# Shaping a minibinder against a TPR-repeat-containing protein

An arginine stands out amid the largely hydrophobic, helical surface of this target, a TPR-repeat-containing protein from Thermoanaerobacteraceae (possibly one domain of it). The binder is a 94-residue minibinder.

Target: MKTGRLKAGLFCMCTLIFLTPGERVKKIRKMLKMKQRGLQSENITRGFLSMIESNRTTMSRETASIIAEKFNKRARELGIDLLI

Starting binder: SEAALKILRIKLRAFFMAFGVLSGKEKKELEEMIEKILEKLKNKKEVTPETLADVLEEDPELQKAFIKLYRLVSPYILVMSPEEKELLAAAKNQ

The two are predicted to dock like this:
């Protein structure tokens, strides 16, 4: 019943513990089947996002919040439980 | 190995404590959870996301504690904590 989805969710949570914030962005983006272009906004370019995901720069709390909102919207569209 | 367990303790503390959202009681719960996780991981071949997930799946009380604390910090996990910055710097220095 719920065990298979719970195990996948547990694995996702555990994977995030071993990752940096940028690696978390990349991992979550791929789980949601999103391209970097799907996260672009007026203040977030594809190049900036690429640098975030490779740990070449850090993101502000504002940028992280915007990305998290986009992830949560996409997760709801797909019926995926990310707990972000 | 003992080194991998020490590293995981650091990662778990950094993950859950970085944003100052845990109460004193919740910090106690975190420390108890961490020690139980590490104890059970001693019986596993290696320390990975998979073996950590196995430990949580095998112990429903531990799993409940983990999810409870995870929900409190999940809105903030995209921001790099001071502890994560230090861990990354140490790994680069090898």
């Amino acid at each position: 019943m719920k065990t298979g989805r719970l195990k996948a969710g547990l694995f996702c949570m555990c994977t995030l513990i071993f990752l940096t914030p940028g690696e978390r962005v990349k991992k979550i983006r791929k789980m949601l089947k999103m391209k970097q272009r799907g996260l672009q906004s007026e203040n977030i370019t594809r190049g900036f996002l690429s640098m975030i995901e490779s740990n070449r720069t850090t993101m502000s709390r504002e940028t992280a919040s915007i990305i998290a909102e986009k992830f949560n919207k996409r997760a709801r569209e797909l019926g995926i439980d990310l707990l972000i | 190995s003992e080194a991998a367990l020490k590293i995981l303790r650091i990662k778990l503390r950094a993950f859950f404590m970085a944003f100052g959202v845990l109460s004193g009681k919740e910090k106690k719960e975190l420390e108890e959870m961490i020690e139980k996780i590490l104890e059970k991981l001693k019986n596993k071949k290696e320390v990975t996301p998979e073996t950590l997930a196995d430990v949580l799946e095998e112990d429903p009380e531990l799993q409940k504690a983990f999810i409870k604390l995870y929900r409190l910090v999940s809105p903030y996990i995209l921001v790099m904590s001071p502890e994560e910055k230090e861990l990354l710097a140490a790994a680069k220095n090898q």

All structures and outcomes here are model predictions, untested by experiment.

That arginine, target Arg24, starts in a salt bridge with binder Glu84 and a hydrogen bond with the backbone of binder Ile77. Binder helices 1, 3 and 4 cover the target from Lys7 to Phe18, while the loop after helix 4 reaches toward target Arg61. Substitutions always refer to the binder, and each mutant is compared with the parent sequence, the best design so far.

## 1. D54W

Asp54, in helix 3, forms a salt bridge with target Lys7. The mutant's affinity is estimated to be close to that of the parent sequence. Tryptophan finds no steady contact, so this bridge seems dispensable, perhaps because binder Glu57 also pairs with the lysine.

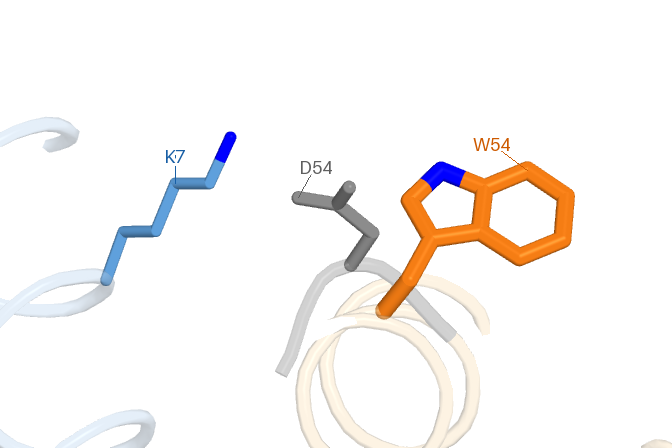
D54W beside target Lys7, with the old side chain gray, the new one orange and target residues blue. Here and below, any dashes link polar atoms that lie close in one sampled model; a bond that most other predictions lack is treated as absent in the text.

## 2. E57V/V79L/E83L

Glu57 pairs with target Lys7, loop residue Val79 touches target Arg61, and Glu83 in helix 5 has no steady partner. The computed verdict is beneficial, and this becomes the parent sequence. Val57 keeps only nonpolar contact with the lysine, Leu79 adds target Ala64, and Leu83 stays unengaged. The longer loop side chain may help, but credit cannot be divided.

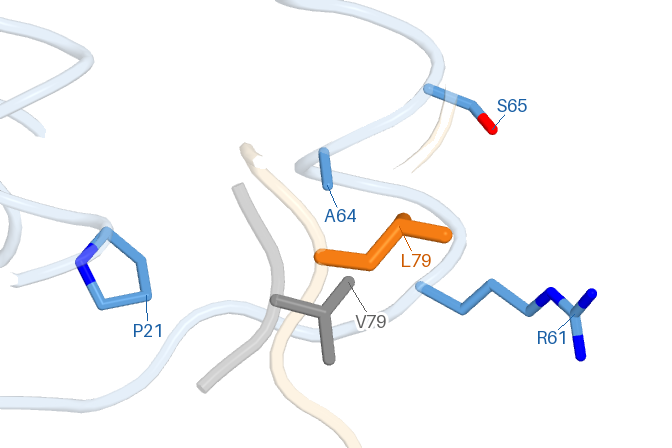
V79L with target Pro21, Arg61, Ala64 and Ser65.

## 3. M80S

Met80, in the loop, rests on target Pro21. Predicted recognition improves, and M80S is carried forward. Serine lies against target Thr58 instead; a small polar residue may fit better alongside that target loop.

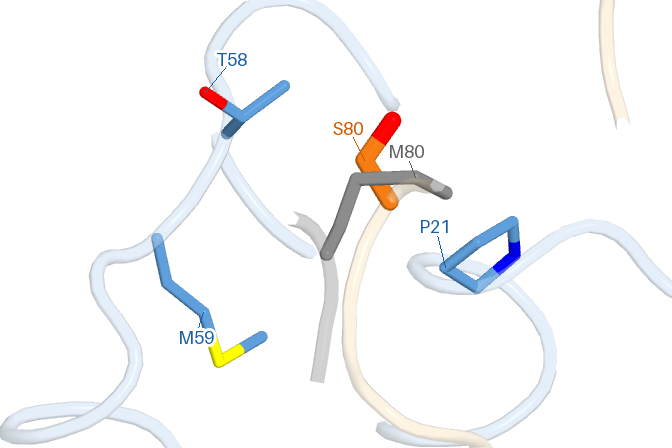
M80S with target Pro21, Thr58 and Met59.

## 4. K11Y/Y76E/L78A

Lys11 in helix 1 lies on target Phe18. In the loop, Tyr76 grazes target Arg61, and Leu78 nestles against target Val25, Ala68 and Phe71. Estimated affinity falls far below that of the parent sequence. Tyr11 keeps its partner, but Glu76 and Ala78 disengage, and the backbone bond to target Arg24 disappears. Lost hydrophobic packing is one plausible contributor.

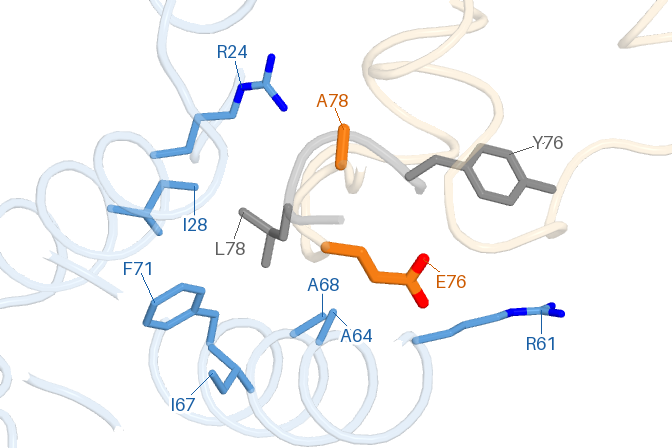
L78A and Y76E with target residues including Arg24, Arg61, Ala68 and Phe71.

## 5. F15W/Q63L/Y76Q

Phe15 in helix 1 contacts target Ile17 and Arg24, Gln63 in helix 4 meets target Leu6 and Leu10, and Tyr76 brushes target Arg61. The modelled verdict is strongly detrimental. The binder shifts: Trp15 adds target Leu16, Leu63 loses target Leu6, and Gln76 has no steady partner. The larger ring could cause crowding, though any of the substitutions may be responsible.

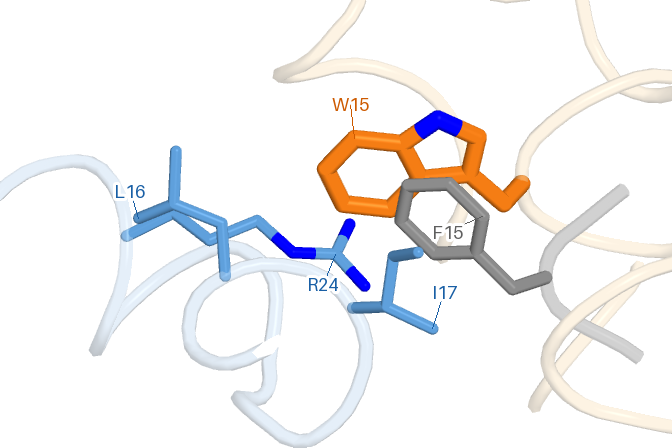
F15W with target Leu16, Ile17 and Arg24.

## 6. P82Y

Pro82, in helix 5, has no steady target contact. Predicted recognition is poorer than for the parent sequence. Tyrosine makes no contact either, yet binder Glu84 loses its bridge to target Arg24. Proline's rigid backbone may help position this helix.

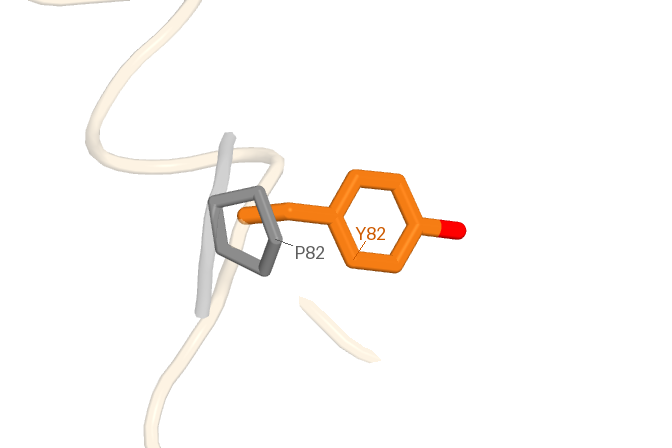
P82Y, with no target residue close enough to draw.

## 7. V47I/V73T/L79V

Val47 in a loop and Val73 in helix 4 lack steady partners, while Leu79 touches target Arg61 and Ala64. Affinity is estimated to be lower. Ile47 skims target Phe18, Thr73 stays unengaged, and Val79 makes only glancing contacts. Position 79 may need more reach, although this mutant does not isolate it.

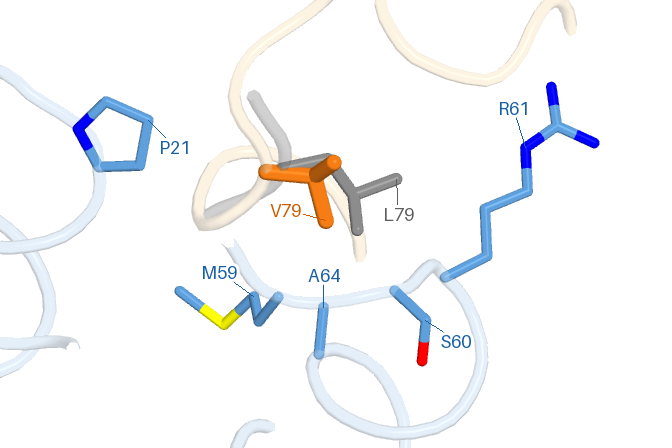
L79V with target Pro21, Met59, Ser60, Arg61 and Ala64.

## 8. I67V

Ile67, in helix 4, sits against target Leu10. The change is computed to be inconsequential, so the parent sequence stands. Valine only brushes target Leu10 and Met13, suggesting that snug packing here matters little.

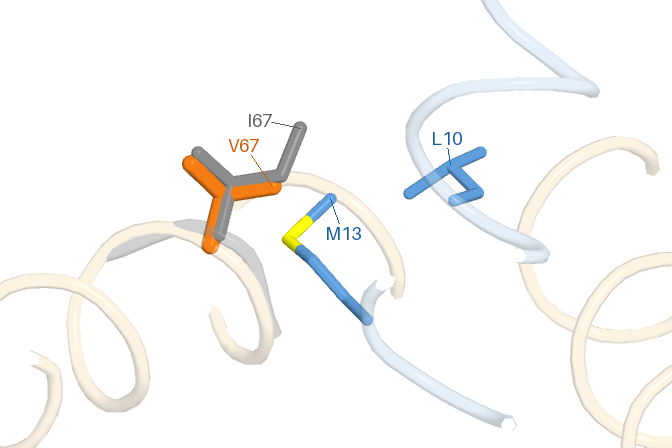
I67V with target Leu10 and Met13.

## 9. Y70D

Tyr70, in helix 4, contacts target Met13 and Leu83 and hydrogen-bonds to the latter's backbone. Predicted recognition is much poorer. The binder moves, and Asp70 retains only the methionine contact. Aspartate is probably too short to span both partners, and its charge suits their nonpolar side chains poorly.

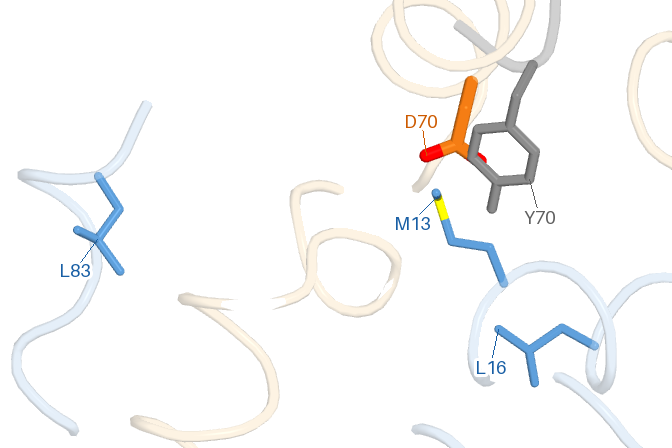
Y70D with target Met13, Leu16 and Leu83.

## 10. K11Y/Q63A/I77E

Lys11 touches target Phe18, Gln63 touches target Leu6 and Leu10, and the Ile77 backbone bonds to target Arg24. Estimated affinity is far lower. No reliable binding arrangement emerges, so there are no new contacts to interpret or to implicate one substitution.

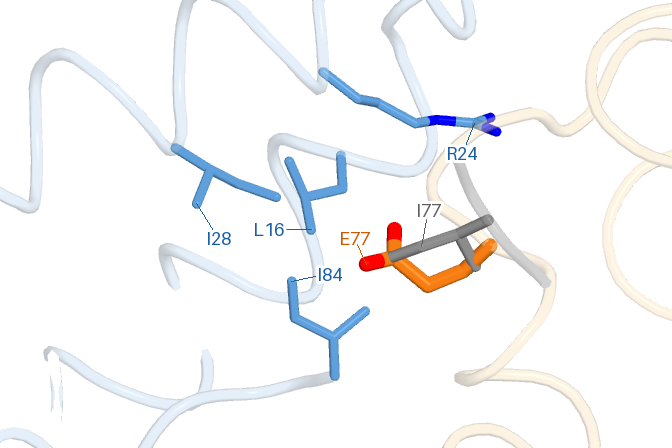
I77E, overlaid on the parent's pose, with target Leu16, Arg24, Ile28 and Ile84.

## 11. L78Y

Leu78 lies among target Val25, Ala68 and Phe71. The predicted verdict is detrimental. Tyrosine keeps these partners and adds target Ile28 and Met59, but its bulk and polar hydroxyl may fit this hydrophobic patch less well. Touching more residues need not mean fitting better.

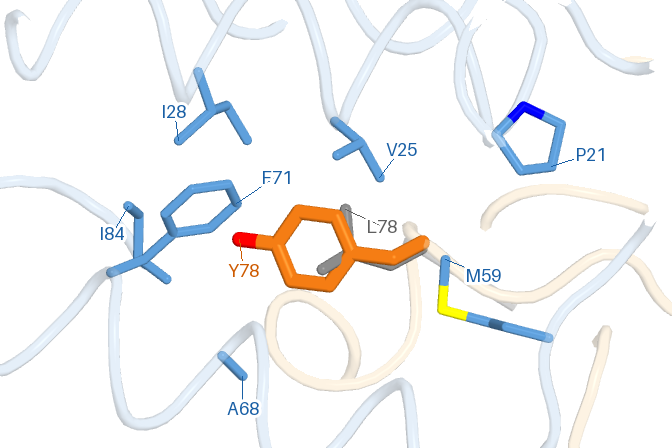
L78Y with target residues including Val25, Ile28, Met59, Ala68 and Phe71.

## 12. L52V/F66M/I77K

Leu52 in helix 3 contacts target Cys14, Phe66 in helix 4 covers target Met13 and Ile17, and Ile77 bonds to target Arg24. Modelled recognition is far poorer. Val52 and Met66 keep their partners, but the binder shifts, Lys77 loses the backbone bond, and Leu79 lets go. Both mutants with a charge at 77 fare badly, hinting at a nonpolar preference, though neither isolates it.

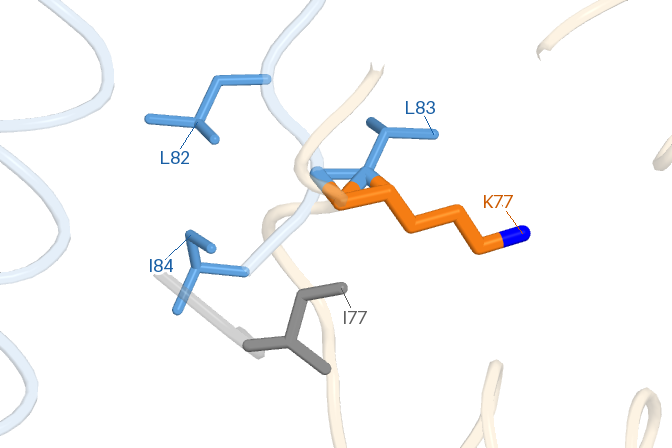
I77K, with the old binder overlaid on the new pose, beside target Leu82, Leu83 and Ile84.

## 13. L79F

Leu79 rests on target Arg61 and Ala64. Affinity is estimated to be higher, and this becomes the parent sequence. Phenylalanine contacts target Ser60 and Arg61; its flat ring plausibly offers the arginine a broader surface to lie against.

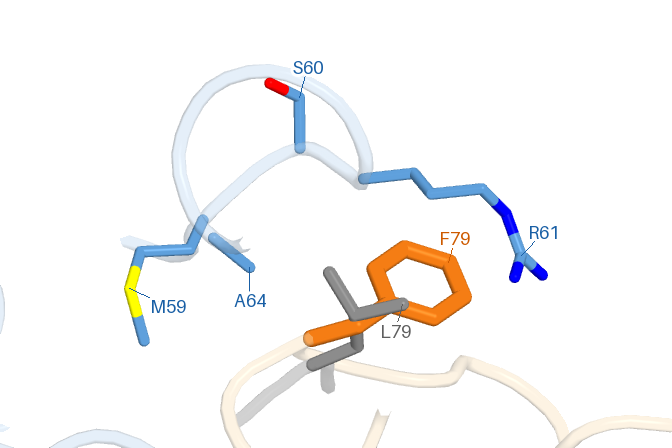
L79F with target Met59, Ser60, Arg61 and Ala64.

## 14. P82Y

Pro82 still lacks a steady partner in the new parent sequence. The computed verdict is strongly detrimental. Tyrosine again stays clear of the target, and the contacts do not explain the loss; an effect on backbone shape remains plausible.

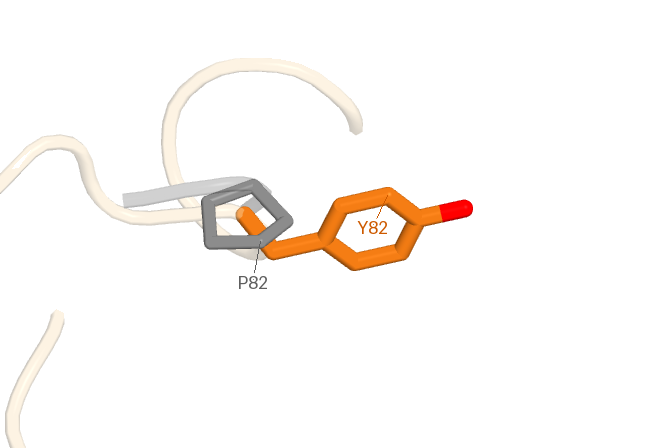
P82Y in the Phe79 background, with no target residue near enough to draw.

## 15. L12M/F79L/P82Y

Leu12 in helix 1 touches target Ile17, Phe79 meets target Ser60 and Arg61, and Pro82 is unengaged. Predicted recognition is poorer. Met12 keeps its partner, Leu79 returns to target Arg61 and Ala64, and Tyr82 finds none. Earlier single substitutions make both F79L and P82Y likely contributors.

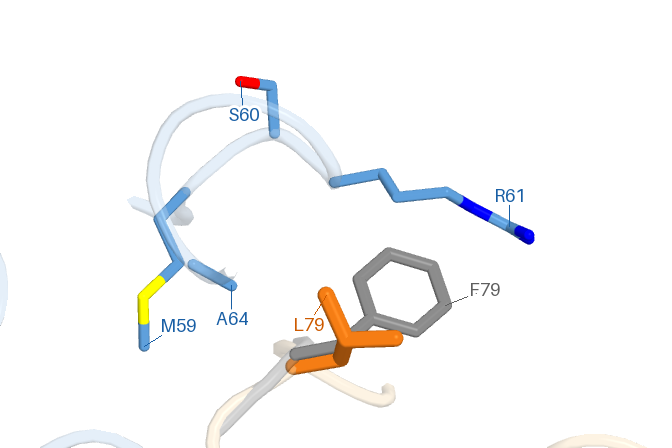
F79L with target Met59, Ser60, Arg61 and Ala64.

## 16. V57F

Val57, in helix 3, leans on target Lys7. Estimated affinity is close to that of the parent sequence, which is retained. Phenylalanine also reaches target Thr3, Leu6 and Leu10, but extra coverage at this end apparently contributes little.

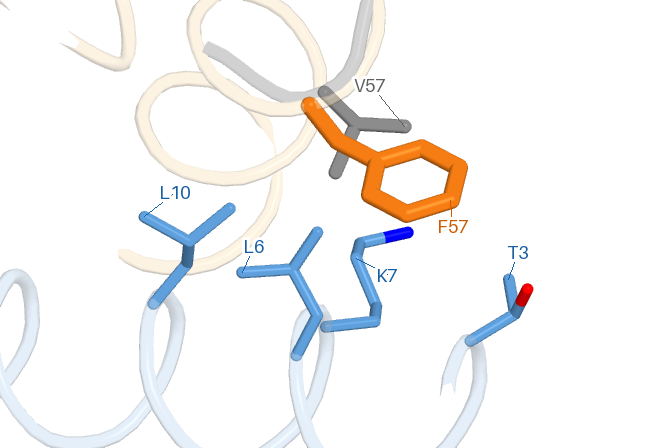
V57F with target Thr3, Leu6, Lys7 and Leu10.

## 17. K11Y/Y76E/P82Y

Lys11 lies on target Phe18, Tyr76 grazes target Arg61, and Pro82 has no steady partner. The modelled verdict is strongly detrimental. Neither new tyrosine engages, Glu76 skims target Ala64, Ser65 and Ala68, and binder Leu78 loses target Val25 and Ala68. The loop may be unsettled, though P82Y alone already carries a large predicted penalty.

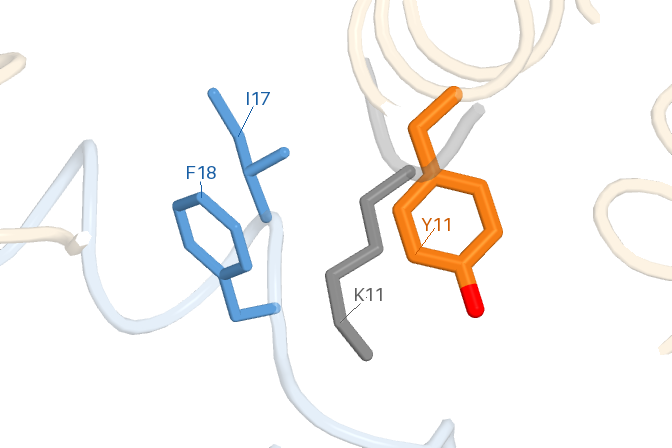
K11Y with target Ile17 and Phe18.

## 18. Y76E

Tyr76 makes only light contact with target Arg61. Predicted recognition is far poorer, even though glutamate forms a salt bridge with that arginine. The aromatic ring may support the loop's shape, which would also fit the Y76Q-containing mutant. Y76E could account for much of the loss in mutants 4 and 17, leaving K11Y and L78A unresolved.

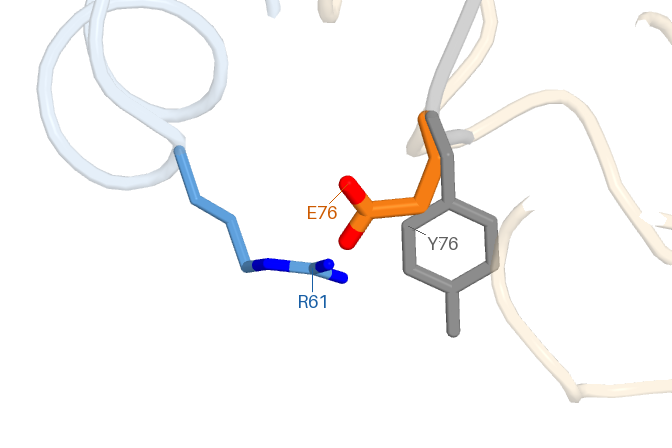
Y76E with target Arg61.

## 19. L12M

Leu12 sits against target Ile17. Affinity is estimated to be about the same, and the parent sequence stays. Methionine preserves the contact, suggesting that either hydrophobic side chain serves and that L12M contributed little to the loss in mutant 15.

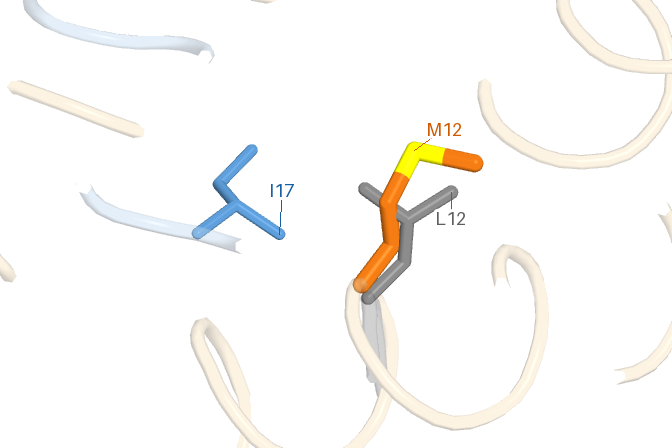
L12M with target Ile17.

## What this target wants

The best design is mutant 13, carrying E57V/V79F/M80S/E83L. It is predicted to bind far better than the start, with a confidently modelled interface.

Final binder: SEAALKILRIKLRAFFMAFGVLSGKEKKELEEMIEKILEKLKNKKEVTPETLADVLVEDPELQKAFIKLYRLVSPYILFSSPLEKELLAAAKNQ

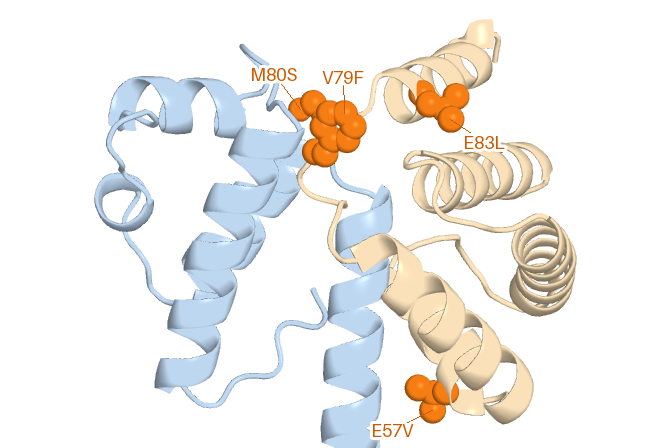
The final complex, with the target pale blue, the binder pale orange and side chains changed from the start as orange spheres.

The predictions favor a well-fitted binder loop: leucine at 78 against target Val25, Ala68 and Phe71, phenylalanine at 79 against target Arg61, and serine at 80, which in the final model hydrogen-bonds to the backbone of target Met59. They also favor binder Tyr70, spanning target Met13 and Leu83.

Target Arg24 keeps its bonds to binder Glu84 and the Ile77 backbone. Binder Phe15, Pro49, Leu52 and Phe66 supply hydrophobic cover from target Phe11 to Phe18, although none was changed alone. Binder positions 12, 54, 57 and 67 tolerate the alternatives tried.

The predictions argue against aspartate at binder position 70, tyrosine at 78 and, less certainly, charge at 77. They also favor keeping binder Tyr76 and Pro82, which appear to matter despite little or no direct contact with the target.